The binder covers a largely hydrophobic patch on cystatin F, where valines and a leucine on the strands meet loops and helices bearing prolines, an arginine and a tryptophan. The binder is a nanobody, numbered sequentially along its chain, as is the target. Every structure and binding verdict here comes from computation, and none from experiment.

Target sequence: MRAATLLTLCCLAAGSCRAPPDFCSQDLNLGIQPGSPKPINTNDPRVLKAARYSVEQFNNYTNDIFLYKEAHISKALVQVVKGLKYMIEVQISRTTCRKTSHPTLDHCDFQTNPALQQTLWCYSVVWVIPWLQWVQVPVLRCH

Starting binder: EVQLVESGGGVVQPGGSLRLSCVASRITYPIYLMAWYRQTPGNQRDWLATIFITGSTEYADSVKGRFTVSRDNAKNTVYLQMNSLRPEDTALYYCRDDSFEYWGQGTLVTVSS

Structure prediction before any mutation:
């Protein structure tokens, strides 16, 4: 049985946290009204990048010896806000890369030893404001 | 892979107007936003305006009220209407999609007497 890993963040709209308006009840859409979330292809490069941001945040907040890498994206939505908000369902799996080696995830293979294999189902929200070169992962829940 | 082509640049007098176009082709996935930038020699590219697939817009303070971005989804084209042009608006103008992977060659706008 896998224990659920839940990482929930709600921050004030301070520069250090950049909490999204719909997550912390703060309204950051002062010039833009939010659109409805719409389905987006899970093979879309923007979705693939959002999944990578999510697993990188997971690796930063957890103390596993091995790094995790995105394994499968089962669902993705995109929402127009001040920027683009991606809501994704992604499985992440333990790799053979050790966290202390600081490797590039692109070169990490998944564990094949059943004793070391671990896969988590995650829900994440990734908020990107591309013209400001800004990205955050305000929601990441893994179980 | 998406190809973006800017056009409509030229020479115009101060106080004049110009309309730039950005045509997207080779589209594999929907484009959710398009952004306009400009660059003067020796400087970074400055963001000017963004238009979303929903029609919503954002503007940099430096151009708000003078520039208007619009889109024609049927033609996969975005426009930048530039009014009340000033010599400091002289620059190479670029559009960019939300992949943010490539810059086009841009279109030159010269504002001079």
């Amino acid at each position: 049985m896998r224990a659920a890993t839940l990482l929930t963040l709600c921050c004030l709209a301070a520069g250090s946290c950049r909490a999204p308006p719909d997550f912390c009840s703060q309204d950051l859409n002062l010039g833009i009204q939010p659109g409805s979330p719409k389905p987006i292809n899970t093979n879309d490069p923007r979705v693939l990048k959002a999944a990578r941001y999510s697993v990188e945040q997971f690796n930063n907040y957890t103390n596993d010896i091995f790094l995790y890498k995105e394994a499968h994206i089962s669902k993705a939505l995109v929402q127009v806000v001040k920027g683009l908000k991606y809501m994704i369902e992604v499985q992440i799996s333990r790799t053979t890369c050790r966290k202390t080696s600081h490797p590039t995830l692109d070169h990490c293979d998944f564990q094949t030893n059943p004793a070391l294999q671990q896969t988590l189902w995650c829900y994440s929200v990734v908020w990107v404001i591309p013209w400001l070169q800004w990205v955050q992962v305000p929601v990441l829940r893994c179980h | 892979e998406v190809q973006l082509v800017e056009s409509g640049g030229g020479v115009v007098q101060p106080g004049g107007s110009l309309r730039l176009s950005c045509v997207a082709s080779r589209i594999t996935y929907p484009i959710y936003l398009m952004a306009w930038y400009r660059q003067t020699p020796g400087n970074q590219r400055d963001w000017l305006a963004t238009i979303f697939i929903t029609g919503s817009t954002e503007y940099a303070d430096s151009v708000k009220g003078r520039f208007t971005v619009s889109r024609d989804n049927a033609k996969n084209t975005v426009y930048l209407q530039m009014n009340s042009l000033r010599p400091e608006d002289t620059a190479l103008y670029y559009c960019r999609d939300d992949s943010f992977e490539y810059w086009g060659q841009g279109t030159l706008v010269t504002v001079s007497s």

Each mutant is built on the running best and compared with it. Swapped residues always belong to the binder.

## Mutant 1

Problem: How is a mutant with Tyr29 to Lys and Tyr32 to Met predicted to fare against the starting binder?

Solution: Far worse, with no reliable placement on the target. Both positions lie in CDR1. Tyr29 rests on the target's Asn41, Asp44 and Pro45, while Tyr32 spans its Ile40, Arg46, Val78 and Leu84. Flexible chains may replace these broad rings poorly, though either swap could be responsible.

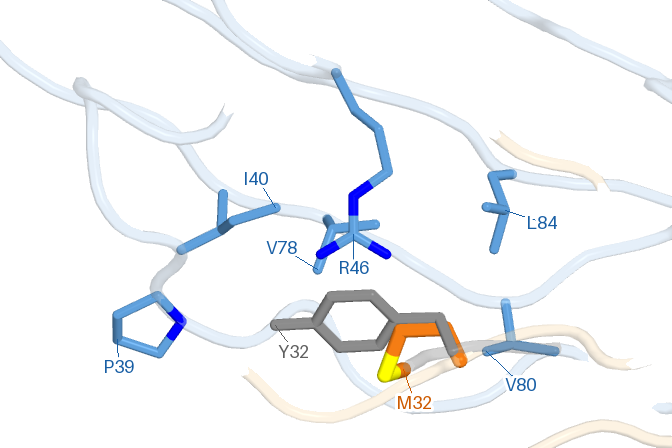
Tyr32 to Met, overlaid on the earlier pose near target Ile40, Arg46, Val78 and Leu84, with the old side chain gray, the new one orange and target residues blue. Here and below, any dashes link polar atoms that lie close in one sampled model; only those that persist from model to model count as bonds in the text.

## Mutant 2

Problem: With Thr50 to Ser and Phe52 to Leu, would you expect a stronger or weaker binder?

Solution: Much weaker in the prediction, and no dependable pose emerges. In CDR2, Thr50 touches the target's Trp131, and Phe52 lies against its Val80, Gly83 and Trp131. Both swaps trim nonpolar surface, which may leave the tryptophan poorly covered.

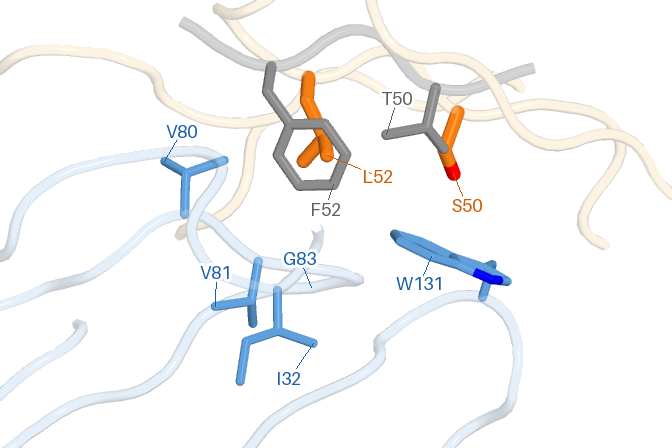
Thr50 to Ser and Phe52 to Leu beside target Val80, Gly83 and Trp131.

## Mutant 3

Problem: Say we make Tyr32 to Phe and Glu58 to Leu. Gain, loss or no real change in predicted binding?

Solution: A large loss, and the complex cannot be modelled with confidence. Phe keeps the ring that faces the target's Arg46 and Leu84 but drops the hydroxyl. Leu removes a charge from CDR2, where Glu58 meets the target's Ile32 and Trp131. Either polar group may matter, but the contacts do not show how.

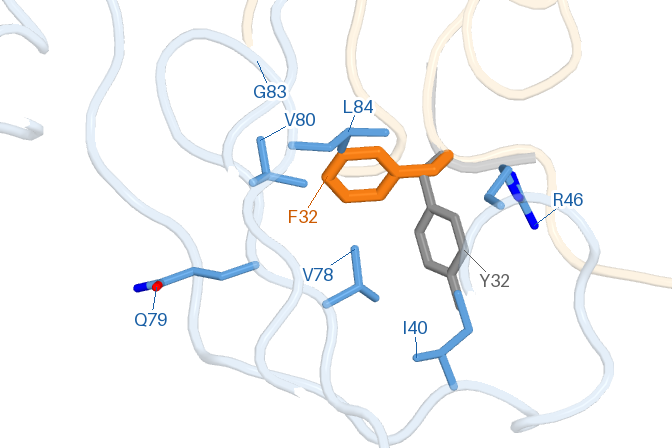
Tyr32 to Phe, overlaid on the earlier pose near target Ile40, Arg46, Val78 and Leu84.

## Mutant 4

Problem: Do Leu33 to Arg and Phe52 to Asp improve the modelled fit?

Solution: No, predicted binding worsens sharply, and the pose is uncertain. Leu33 in CDR1 nestles against the target's Leu84, Pro130 and Trp131, and Phe52 shares that tryptophan. Burying charges among these nonpolar groups probably costs too much lost hydration.

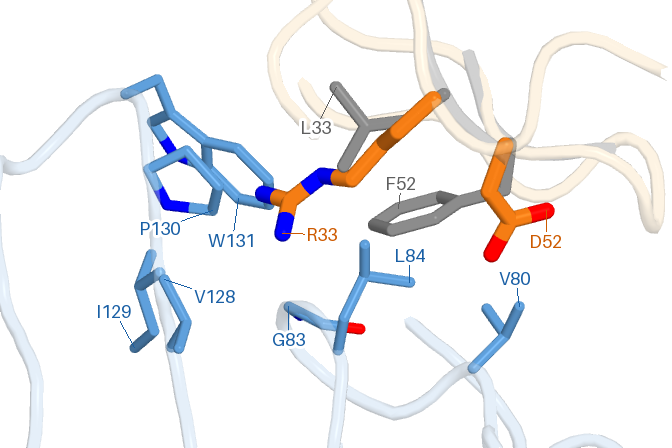
Leu33 to Arg and Phe52 to Asp, overlaid on the earlier pose near target Val80, Leu84, Pro130 and Trp131.

## Mutant 5

Problem: How does Phe52 to Met fare in the prediction?

Solution: Far better, and it becomes the running best. Met keeps the target's Val80 and Trp131 while letting go of Gly83. Elsewhere, binder Tyr32 reaches target Val80, binder Phe100 reaches target Pro45, and binder Ser99 hydrogen-bonds to target Arg46. Binder Asp98 gives up its salt bridge to that arginine, and binder Tyr29 leaves target Asn41. A pliable hydrophobic chain may let the whole interface settle more comfortably.

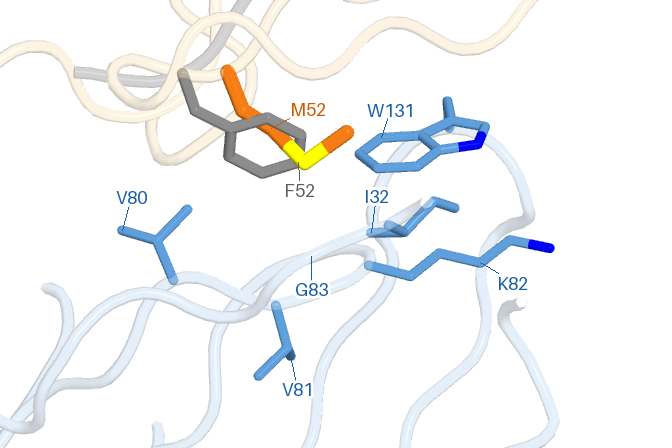
Phe52 to Met beside target Val80, Gly83 and Trp131.

## Mutant 6

Problem: Would Tyr32 to Gln with Leu33 to Asn give a stronger or weaker binder in the model?

Solution: Much weaker, with no trustworthy pose. Between them, the old residues cover the target's Arg46, Val78, Val80, Gly83, Leu84, Pro130 and Trp131. Two polar amides probably suit this mostly oily stretch badly.

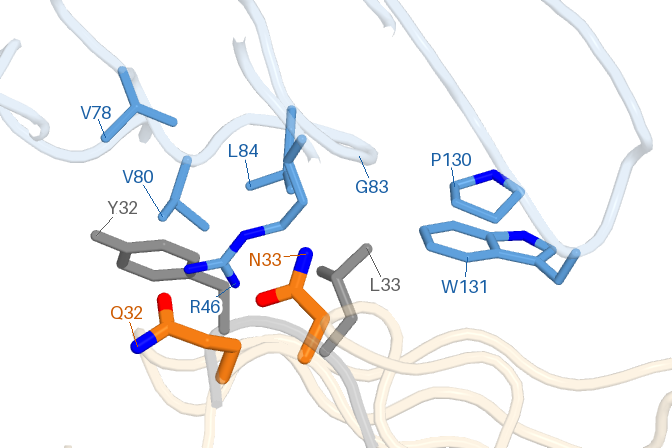
Tyr32 to Gln and Leu33 to Asn, overlaid on the earlier pose near target Val78, Leu84, Pro130 and Trp131.

## Mutant 7

Problem: Say we introduce Glu58 to Gln and Phe100 to Asn. Gain, loss or no change in computed binding?

Solution: A heavy loss, and the binder finds no convincing position. Glu58 now lies by the target's Lys82 and Trp131, so Gln may forfeit an attraction to the lysine. In CDR3, Asn removes a ring that covers the target's Pro45 and Arg46. This pair cannot separate the two effects.

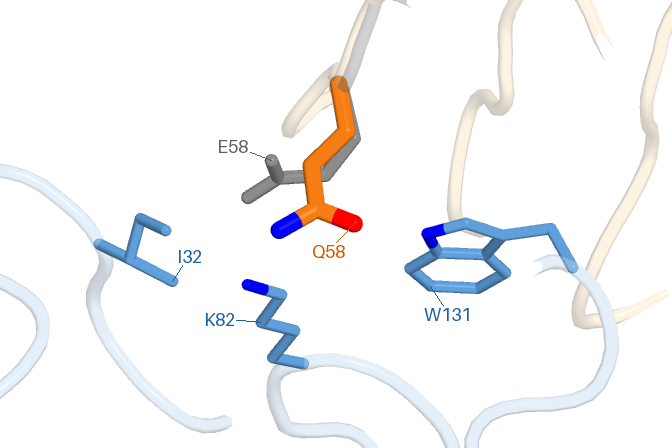
Glu58 to Gln, overlaid on the earlier pose near target Ile32, Lys82 and Trp131.

## Mutant 8

Problem: Do Tyr32 to Glu and Met52 to Tyr improve predicted complementarity?

Solution: No, predicted binding is far worse. Glu32 forms a salt bridge with the target's Lys38 and keeps Val78 and Leu84, but loses Arg46 and Val80. Tyr52 adds a hydrogen bond to the target's Gly83 backbone, and binder Asp98 again pairs with target Arg46. However, binder Leu33 leaves target Pro130 and Trp131, and binder Thr54 leaves target Val80. The new polar bonds apparently cannot repay the lost packing.

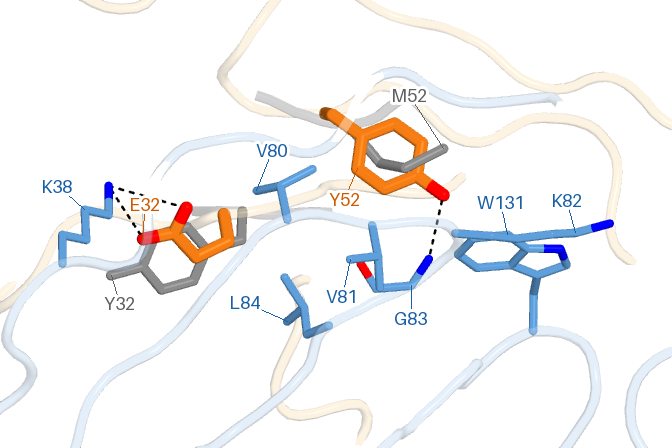
Tyr32 to Glu and Met52 to Tyr beside target Lys38, Val80, Gly83 and Trp131.

## Mutant 9

Problem: How is Phe100 to Asn alone expected to fare?

Solution: Far worse, with no credible pose. This swap is therefore enough to sink mutant 7, and the effect of Gln58 remains unknown. A small amide likely cannot replace a nonpolar cover over the target's Pro45 and Arg46.

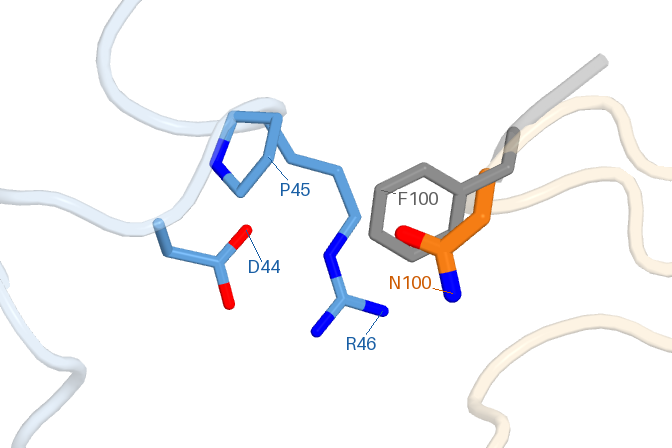
Phe100 to Asn, overlaid on the earlier pose near target Asp44, Pro45 and Arg46.

## Mutant 10

Problem: Are Tyr32 to Ile and Met52 to Leu predicted to make the binder stronger or weaker?

Solution: Much weaker. Ile32 holds the target's Arg46, Val78 and Leu84 but misses Val80, while Leu52 holds Val80 but misses Trp131. Binder Ser99 also loses its hydrogen bond to target Arg46, and binder Phe100 slips off that residue. Both replacements are hydrophobic, so reach and shape seem to matter too.

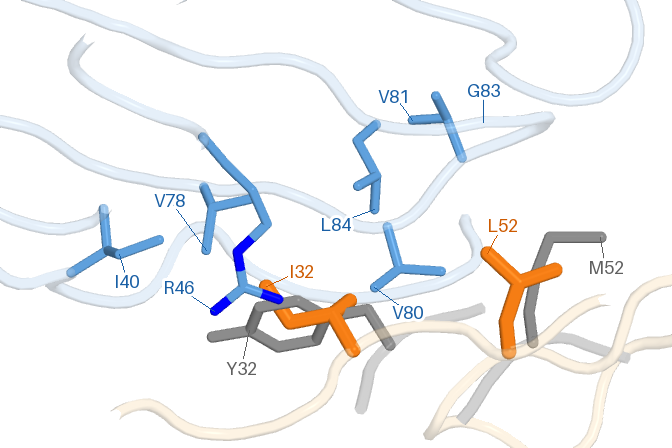
Tyr32 to Ile and Met52 to Leu beside target Arg46, Val78, Val80 and Leu84.

## Mutant 11

Problem: Say we combine Tyr29 to Asp with Phe100 to Asn. Gain, loss or no change in modelled binding?

Solution: A large loss, without a reliable pose. Both rings that flank the target's Pro45 are gone, and Asp29 could be repelled by the target's Asp44. Since Asn100 is already damaging alone, we learn little about Asp29.

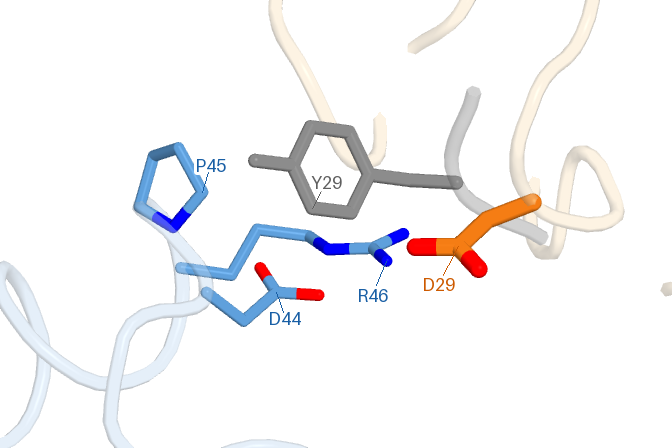
Tyr29 to Asp, overlaid on the earlier pose near target Asp44, Pro45 and Arg46.

## Mutant 12

Problem: Do Thr54 to Asn and Phe100 to Leu improve the computed fit?

Solution: Yes, predicted binding improves, and both swaps join the running best. Leu100 retains the target's Pro45 and Arg46, suggesting that a nonpolar chain can serve there without a ring. In CDR2, Asn54 only grazes the target's Val80, which Thr contacts more fully, and binder Tyr32 loses that valine. Binder Glu101 gains a salt bridge to target Lys49, which may help, but neither swap can be credited alone.

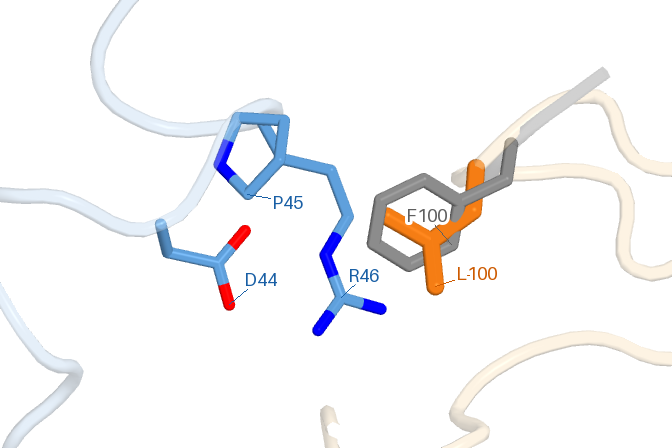
Phe100 to Leu beside target Asp44, Pro45 and Arg46.

## Mutant 13

Problem: How do Tyr32 to Ser and Asn54 to Asp fare in the model?

Solution: Far worse, and the placement is unreliable. Ser is probably too short to span the target's Arg46, Val78 and Leu84 as Tyr does. Asp also brings a charge near the target's nonpolar Val80.

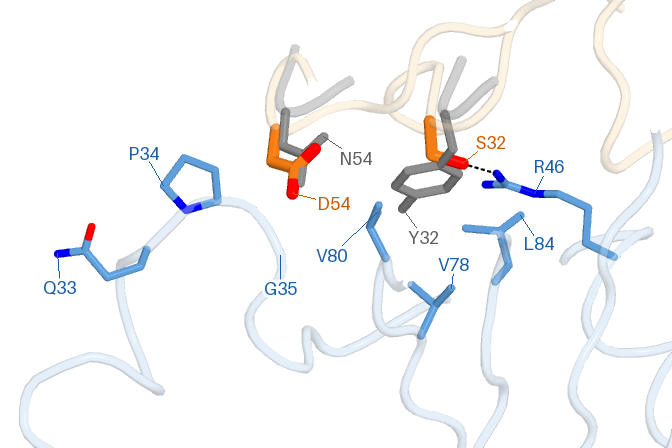
Tyr32 to Ser and Asn54 to Asp beside target Arg46, Val78, Val80 and Leu84.

## Mutant 14

Problem: With Tyr29 to Phe and Leu33 to Thr, is the predicted binder stronger or weaker?

Solution: Much weaker. Phe29 preserves contact with the target's Asp44 and Pro45. Thr33 keeps only the target's Trp131, giving up Gly83, Leu84 and Pro130. That points toward the shorter chain at position 33, although the swaps are not tested apart.

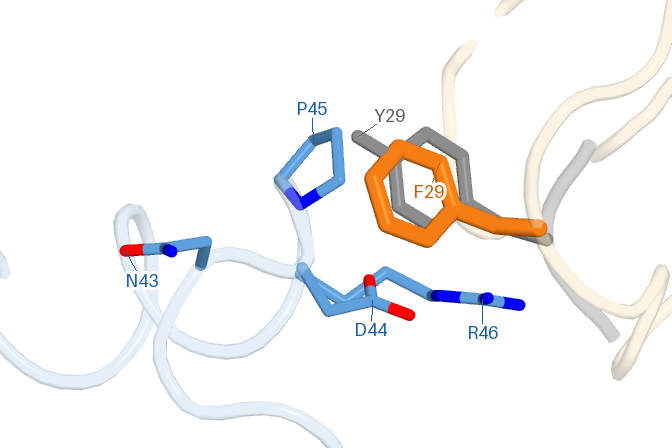
Tyr29 to Phe beside target Asp44, Pro45 and Arg46.

## Mutant 15

Problem: Say we make Pro30 to Ile. Gain, loss or no change in expected binding?

Solution: A large loss. The backbone of Pro30 hydrogen-bonds to the target's Arg46, whereas Ile30 merely brushes it. Binder Tyr29 also leaves target Asp44 and Pro45, although binder Ile53 gains target Val80. Proline's rigid ring probably holds CDR1 in the shape these contacts need.

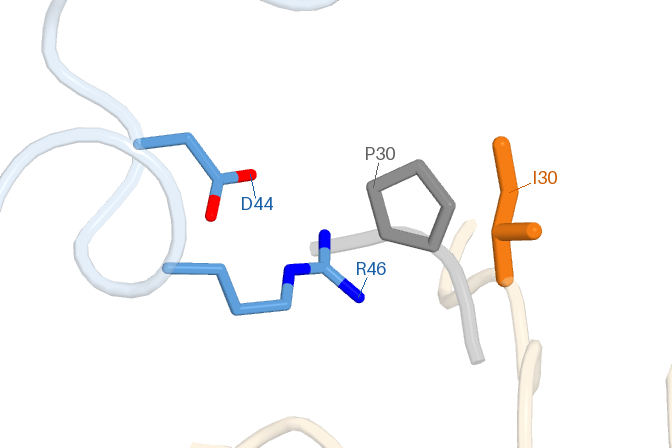
Pro30 to Ile beside target Asp44 and Arg46.

## Mutant 16

Problem: Do Tyr29 to Leu and Thr50 to Val improve the predicted fit?

Solution: Yes, modelled binding improves, and both swaps carry into the running best. Leu29 keeps the target's Pro45 and drops Asp44. Val50 meets the target's Trp131 as Thr does, with a methyl in place of the hydroxyl. Better nonpolar matching is a plausible reason, though either swap could supply the gain.

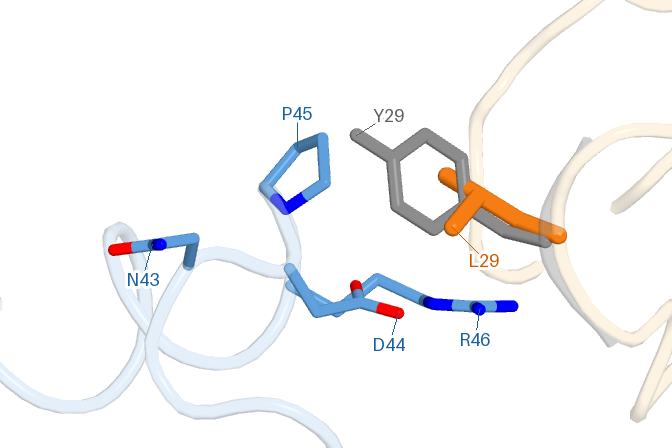
Tyr29 to Leu beside target Asp44, Pro45 and Arg46.

## Mutant 17

Problem: How are Ser56 to Thr and Leu100 to Ile predicted to fare?

Solution: Worse, so neither is kept. Thr56 in CDR2 firms up a faint contact with the target's Ile32, but Ile100 loses the target's Pro45 and keeps only Arg46. Binder Asn54, Glu58 and Ser99 also lose packing against target Val80, Trp131 and Arg46, respectively. The added branching near the backbone at either site may shift the fit.

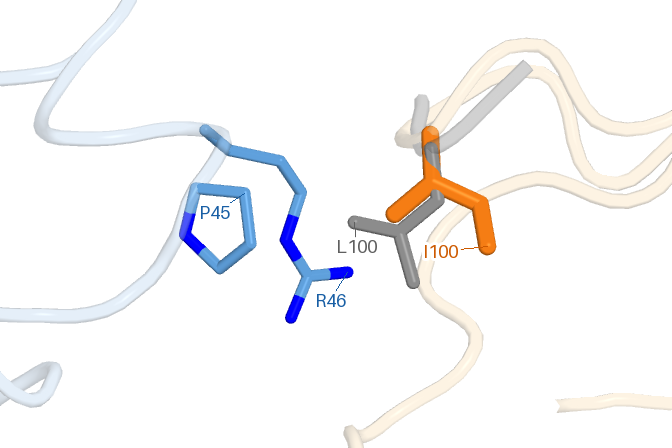
Leu100 to Ile beside target Pro45 and Arg46.

## The overall best

Mutant 16 is the overall best, carrying Tyr29 to Leu, Thr50 to Val, Phe52 to Met, Thr54 to Asn and Phe100 to Leu. Its interface is modelled with confidence, and it is predicted to bind far better than the start.

Final binder: EVQLVESGGGVVQPGGSLRLSCVASRITLPIYLMAWYRQTPGNQRDWLAVIMINGSTEYADSVKGRFTVSRDNAKNTVYLQMNSLRPEDTALYYCRDDSLEYWGQGTLVTVSS

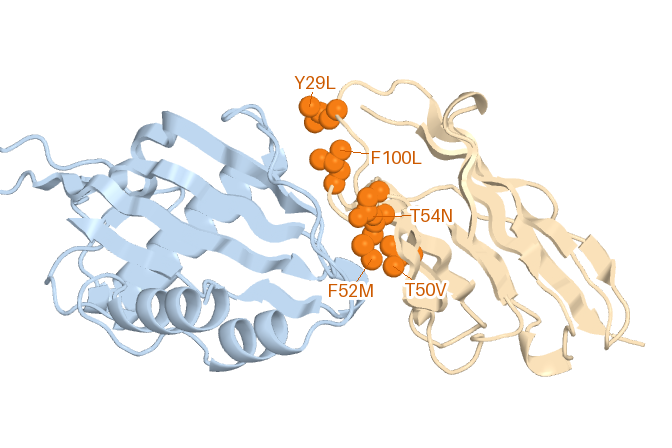
The whole final complex, with the target pale blue, the binder pale orange and side chains that differ from the start as orange spheres.

## What this target wants

The predictions favor nonpolar cover around the target's Trp131, supplied by binder Leu33, Val50, Met52 and framework Trp47. Met52 also reaches target Val80 and is the only swap shown to help by itself. They favor keeping binder Tyr32 across target Ile40, Arg46, Val78 and Leu84. Every mutant that replaces it fares far worse, though each carries a second swap.

Around target Pro45 and Arg46, the predictions favor leucines at binder positions 29 and 100, with proline at 30. Polar bonds complete the final model: binder Pro30 and Ser99 to target Arg46, binder Glu101 to target Lys49, and binder Asp98 to the backbone of target Trp131.

They disfavor replacing binder Pro30 with Ile or putting Asn at 100. On the weaker evidence of paired swaps, they also disfavor charged or small polar side chains at binder positions 32, 33 and 52, and trading hydrophobic packing for extra salt bridges.